The starting design is a 76-residue minibinder that lies across its target, coenzyme PQQ synthesis protein D (PqqD) from Amycolatopsis cihanbeyliensis.

Target sequence: MTFHEHVTMTETDYGVVLLDLRSGQYFQLNPTAATVVRILRDGGDVAGAVDAVVGAFDVDRQRAEQDVTALLSDLRDSGVLAP

Starting binder: QKKRYYFNLYGSIAAPVKVDPNMTEEEFKELVKEARERMKEIAREQGGDEDLFDKNFEKDIKPLLPLFRKYKKAKQ

The two are predicted to dock like this:
């Protein structure tokens, strides 16, 4: 999975900001979501993102799988992820 | 040492925040502040660590100003 060409990712103290330079859509990500998108930026997949969340946060794998899946669906629907 | 987990992964999506290329930099800073407050409210509702967003605002805004300027330029 890859970000759309016009989507930028900026590290901040609170997490990550995604800005779509084409549409102006601004996404403020908390630390959990930031962990996911960093994995995807680096060429990882859903399983790798879930592994990273479970390793870094106090959450069981089933919950992390549900939350990561929902986040990715939202990012696709918002045009952040490239086809 | 694992961090406290909270579900709200990227804030409320019911009304995504949109940056107006005609905003002033001060208006953009206010947009960023409002987005942080919304994230804190959501984190509080879900038992997350809302204090994460009360750290140094200048550290947060500093990397975002060049990005905003790039966005304005792209929309000329």
């Amino acid at each position: 999975m890859t970000f759309h060409e016009h989507v930028t990712m900026t590290e901040t103290d609170y997490g990550v900001v995604l800005l779509d330079l084409r549409s102006g859509q601004y996404f403020q990500l908390n630390p959990t979501a930031a962990t996911v998108v960093r994995i995807l930026r680096d060429g990882g997949d859903v399983a790798g993102a879930v592994d990273a969340v479970v390793g870094a946060f106090d959450v069981d794998r089933q919950r992390a799988e549900q939350d990561v899946t929902a986040l990715l669906s939202d990012l696709r629907d918002s045009g952040v992820l490239a086809p | 040492q694992k961090k406290r987990y909270y579900f709200n992964l990227y804030g409320s999506i019911a009304a995504p925040v949109k940056v107006d290329p005609n905003m002033t930099e001060e208006e953009f800073k206010e947009l960023v502040k409002e987005a942080r407050e919304r994230m804190k409210e959501i984190a509080r509702e879900q038992g997350g660590d809302e204090d994460l967003f009360d750290k140094n605002f200048e550290k947060d805004i500093k990397p975002l100003l060049p990005l905003f300027r790039k966005y304005k330029k792209a929309k000329q």

Every structure and binding outcome here comes from computation, and none from measurement.

The binder's long N-terminal loop runs over the target's helices, then forms backbone hydrogen bonds with a target strand at G24 and Y26. The binder's first helix also rests on target Y26, its second reaches target Y14 and P31, and its third crosses target T8, T10 and L21. Each step makes one mutation in the baseline, the best design so far.

Binder L52, in the second helix, rests against target P31. What does L52G do to binding?

Prediction: It enhances binding, and L52G joins the baseline. Glycine has no lasting contact with the target, but the backbone of binder Y6 gains hydrogen bonds to target N30 and T32. Removing the leucine may give the N-terminal loop room to settle against the target.

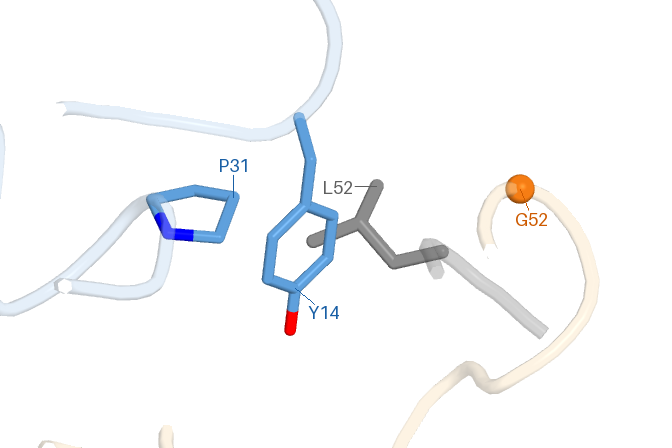
L52G near target Y14 and P31, with the old side chain in gray, the new residue in orange and the target's residues in blue. Here and below, any dashes link polar atoms that lie close in one sampled model; the text follows the consensus of the predictions, so the two can differ.

Binder Y5, in the N-terminal loop, nestles among target T32, V53, F57, V59, R63 and D67, and hydrogen-bonds to D67. Does Y5F improve the fit at the interface?

Prediction: No, binding is about the same, and the tyrosine stays. Phenylalanine touches the same residues without the hydrogen bond, which suggests that the ring matters more than its hydroxyl.

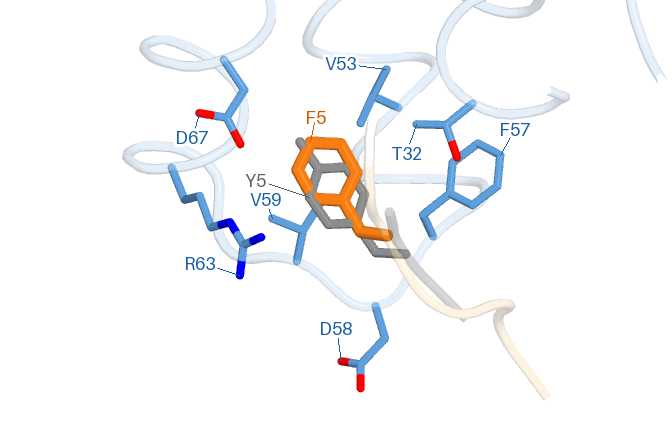
Y5F among target T32, V53, F57, V59, R63 and D67.

Farther along the loop, binder I13 touches target D74 and D77, and its backbone hydrogen-bonds to D74. Is I13P a mutation you would regret ordering?

Prediction: No, it improves binding, and the baseline becomes L52G/I13P. Proline still touches target D74, but loses D77 and the hydrogen bond. Elsewhere, binder L9 gains contact with target L71 and binder V32 with target Y26. Proline restricts the backbone, so it may hold the loop in a shape that suits this surface.

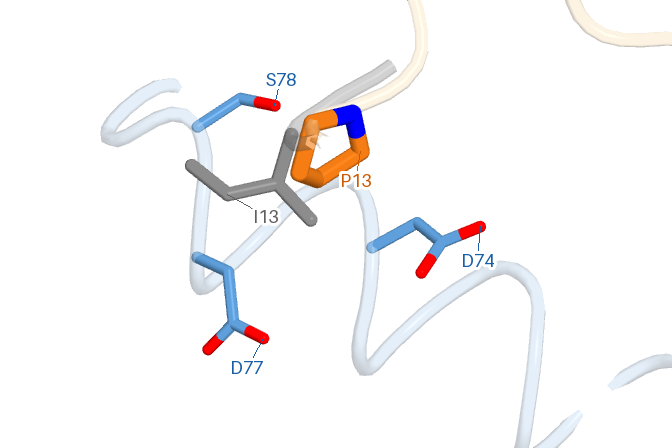
I13P beside target D74, D77 and S78.

In this baseline, binder F7 sits in the loop with its ring among target T32, A33, V36, D67, V68 and L71. Would you estimate that F7H strengthens, weakens or preserves binding?

Prediction: It weakens binding, by this estimate, so F7 stays. Histidine only grazes target R63 and D67, and the backbone of binder Y6 loses its bonds to target N30 and T32. A smaller, more polar ring probably suits this largely hydrophobic pocket poorly, and the adjoining loop shifts as it withdraws.

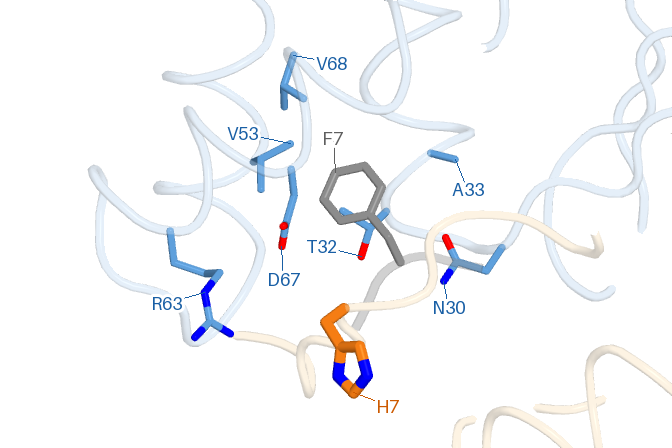
F7H with target T32, A33, R63, D67 and V68.

Binder D60, in the third helix, touches target T12 and hydrogen-bonds to the backbone of target D13. How does D60H affect binding?

Prediction: It impairs binding and is set aside. Histidine still touches target T12 and forms its own hydrogen bond with D13. Removing a negative charge beside an acidic residue might seem helpful, but the aspartate's bond to the target backbone may be worth more.

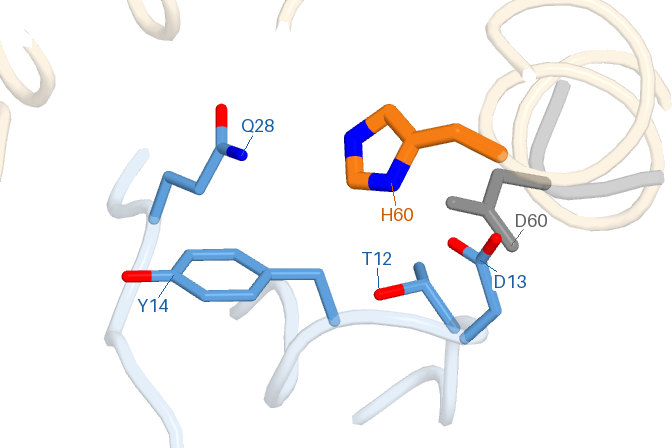
D60H facing target T12, D13 and Y14.

Back in the loop, binder Y5 spans the target patch formed by T32, V53, F57, V59, R63 and D67. Does Y5I complement that patch better?

Prediction: No, binding worsens, and Y5 is kept. Isoleucine reaches only target T32 and V59, and binder K3 loses its backbone bond to target A56. Hydrophobicity alone appears insufficient, as a short, branched side chain cannot cover what a flat ring does.

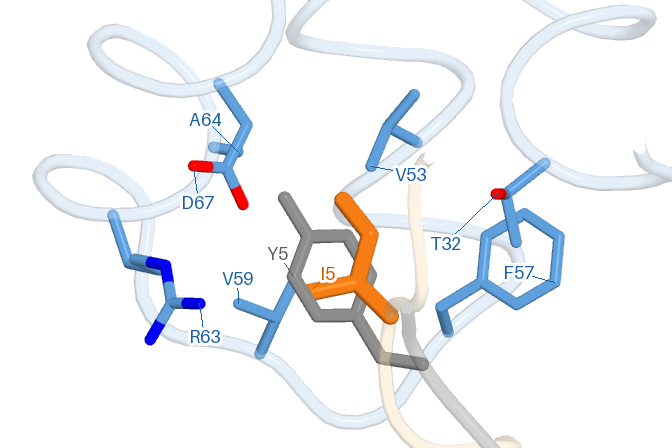
Y5I among target T32, V53, F57, V59, R63 and D67.

Binder D60 leans on target T12 and bonds to the backbone of target D13. Would you regret ordering D60N, a neutral residue of similar size?

Prediction: Probably, since binding gets worse, and D60 remains. Asparagine makes only glancing contact with target T12, D13 and Y14. Both replacements tried here give up the carboxylate and its backbone bond, which suggests that this charged hydrogen-bond acceptor helps secure the target loop.

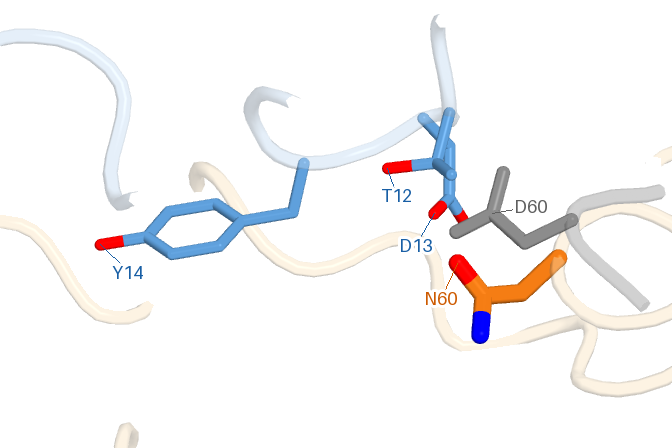
D60N next to target T12, D13 and Y14.

Binder V17, in the loop, pairs its backbone with target Y26 and also lies against that residue. Is V17I likely to strengthen, weaken or preserve binding?

Prediction: It is likely to weaken binding, so valine is retained. Isoleucine keeps both interactions, but binder Y10 stops packing against target Y26 and Q28. The extra carbon may crowd an already full cluster, though the evidence is indirect.

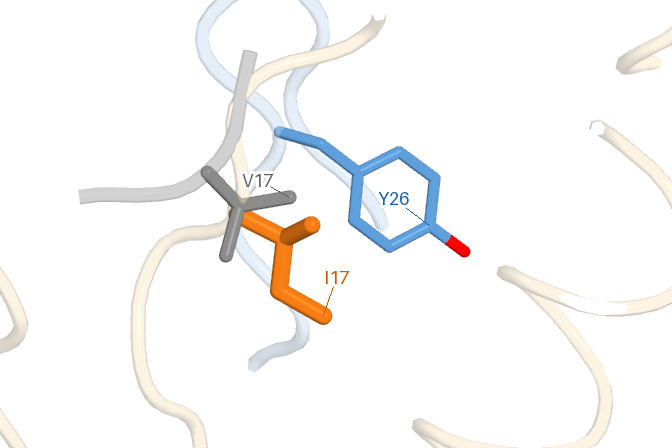
V17I against target Y26.

Binder Y5 combines broad coverage of the patch around target V53 and F57 with a hydrogen bond to target D67. What happens to binding with Y5H?

Prediction: Binding is impaired, and the baseline stands. Histidine keeps a hydrogen bond to target D67 and touches T32 and V59, but loses V53, F57 and R63. Phenylalanine held up without that bond while histidine falls short with it, so coverage by a large ring looks like the main requirement.

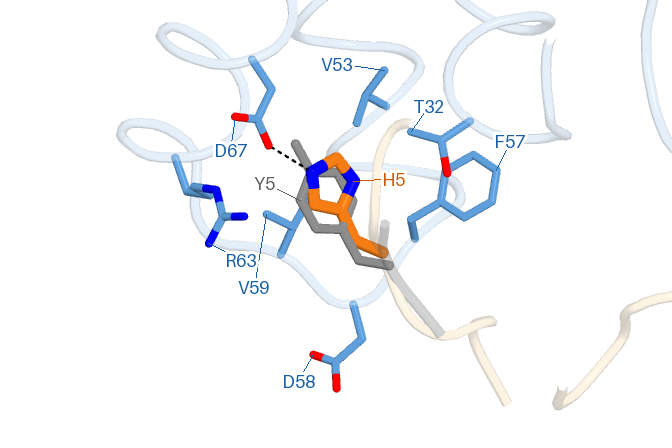
Y5H with target T32, V53, F57, V59, R63 and D67.

Binder Y5 fills that same patch just after binder K2 and K3, which hydrogen-bond to the target backbone. Does Y5P make for a better fit?

Prediction: No, binding worsens, and the proline is not adopted. It touches only target F57 and V59, while binder K2 and K3 lose their bonds to target V54 and A56, respectively. Proline probably both leaves the patch underfilled and bends the start of the chain out of position.

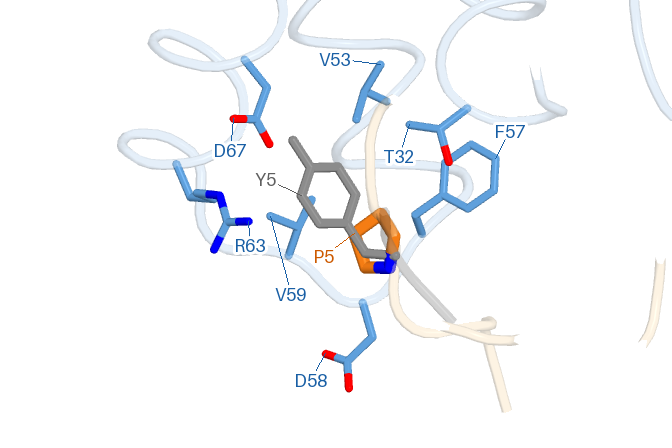
Y5P near target T32, V53, F57, V59 and D67.

Binder F28, in the first helix, rests on target Y26. Is F28Y an order you would come to regret?

Prediction: Probably, because binding gets worse, so F28 stays. Tyrosine still meets target Y26, but binder V32 no longer does. The added hydroxyl may disturb this hydrophobic cluster, although the contacts offer no firm explanation.

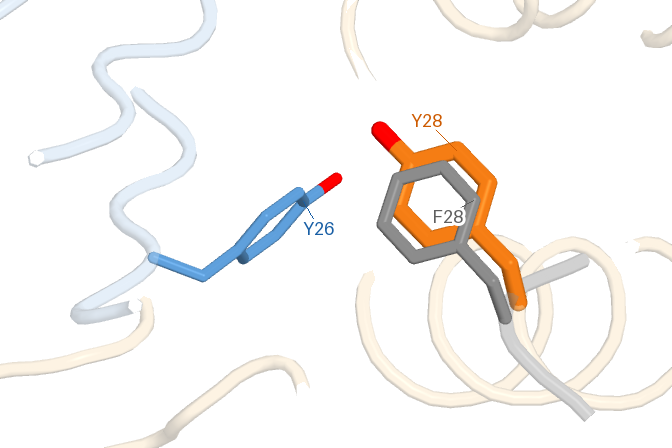
F28Y beside target Y26.

In the loop, binder Y10 lies across target Y26 and Q28 and pairs its backbone with Q28. What is your best estimate for Y10L: stronger, weaker or preserved binding?

Prediction: Weaker, by this estimate, and Y10 is kept. Leucine preserves the backbone bond but loses the packing on both target residues. The aromatic ring seems to supply a reach across the strand that leucine lacks.

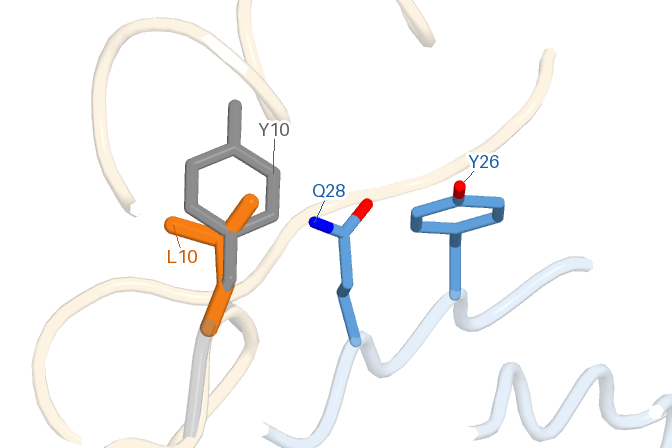
Y10L over target Y26 and Q28.

Binder Y6, also in the loop, holds target N30 and T32 through its backbone. What does Y6H do to binding?

Prediction: It impairs binding and is dropped. Histidine keeps those bonds and adds a side-chain hydrogen bond to target N30, while binder D60 and Y71 lose contact with target T12 and S23, respectively. The local contacts do not explain the decline, and an extra hydrogen bond is evidently no guarantee of a gain.

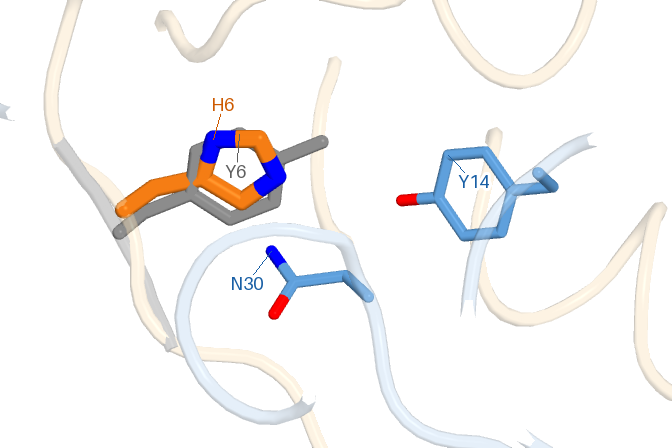
Y6H near target Y14 and N30.

Binder F53, in the second helix, sits against target Y14. Does F53Y improve complementarity there?

Prediction: Yes, binding improves, and the baseline becomes L52G/I13P/F53Y. Tyrosine keeps the contact with target Y14, and no new interaction appears to account for the gain. Its hydroxyl may simply suit the fairly polar surroundings, which include target Q28 and N30.

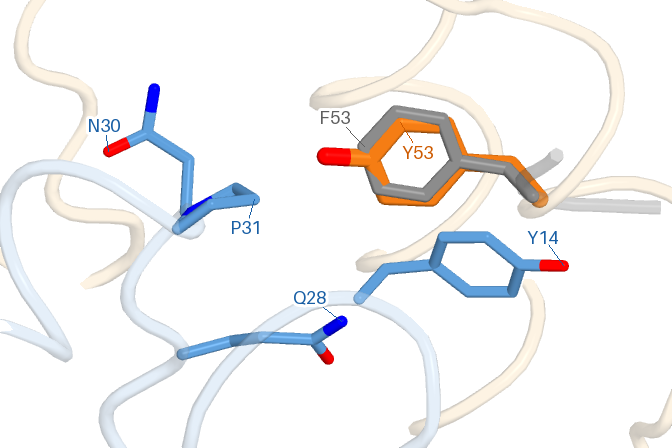
F53Y with target Y14, Q28, N30 and P31.

Binder R4, near the start of the loop, only brushes target T32 and F57. Would R4E be a regrettable order?

Prediction: Very probably, as binding gets far worse, and R4 stays. Glutamate has the same faint contacts, so direct packing cannot explain the drop. This part of the loop runs past target D58 and D67, and reversing the charge may create repulsion at a distance or unsettle the loop itself.

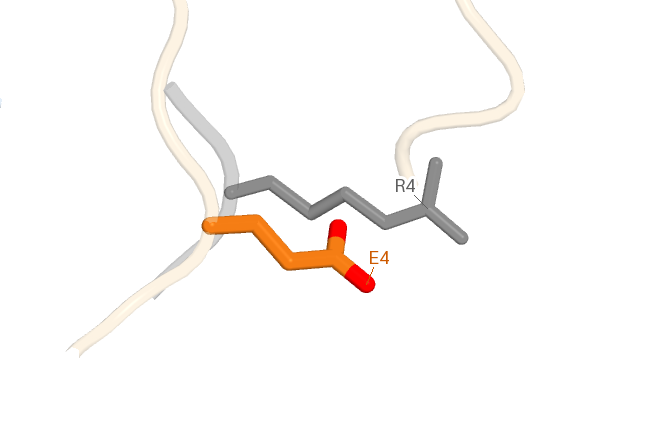
R4E, with no target residue close enough to be drawn.

Binder K75, at the end of the third helix, hydrogen-bonds to the backbone of target R22. Do you expect K75N to strengthen, weaken or preserve binding?

Prediction: It roughly preserves binding, and the baseline keeps its lysine. Asparagine loses the bond and only skims target L21 and R22. A bond made by a flexible side chain at the rim of the interface probably contributes little.

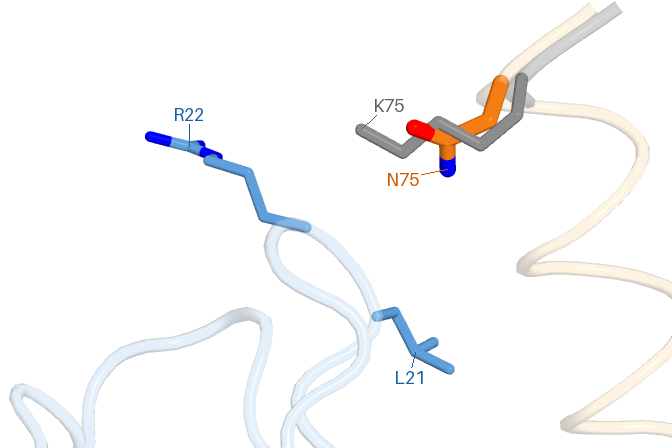
K75N near target L21 and R22.

The best design overall is L52G/I13P/F53Y. It is predicted to bind far better than the starting design, and its interface is modelled with confidence.

Final binder: QKKRYYFNLYGSPAAPVKVDPNMTEEEFKELVKEARERMKEIAREQGGDEDGYDKNFEKDIKPLLPLFRKYKKAKQ

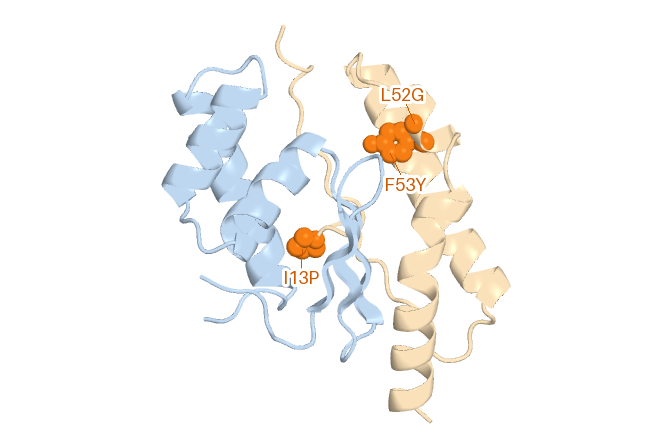
The final complex, with the target in pale blue, the binder in pale orange and the side chains that differ from the start as orange spheres.

The predictions favor a binder whose N-terminal loop carries much of the interface, bonding to the target's backbone while laying large rings on its surface. Binder position 5 needs tyrosine or phenylalanine for the patch around target V53 and F57, and position 7 favors phenylalanine in the pocket by target A33, V36 and L71. Around target Y26, the preferred binder residues are Y10, V17 and F28. Binder Y6 and Y53, near target Y14, and binder D60, at the backbone of target D13, complete the arrangement. Proline at binder position 13 and glycine at 52 appear to help indirectly, by letting the loop seat well, while position 75 tolerates asparagine.

The predictions argue against shrinking the rings at binder positions 5, 6, 7 and 10, enlarging the side chains at 17 and 28, or replacing the aspartate at 60 with histidine or asparagine. Above all, they warn against swapping binder R4 for glutamate, even though that arginine scarcely meets the target.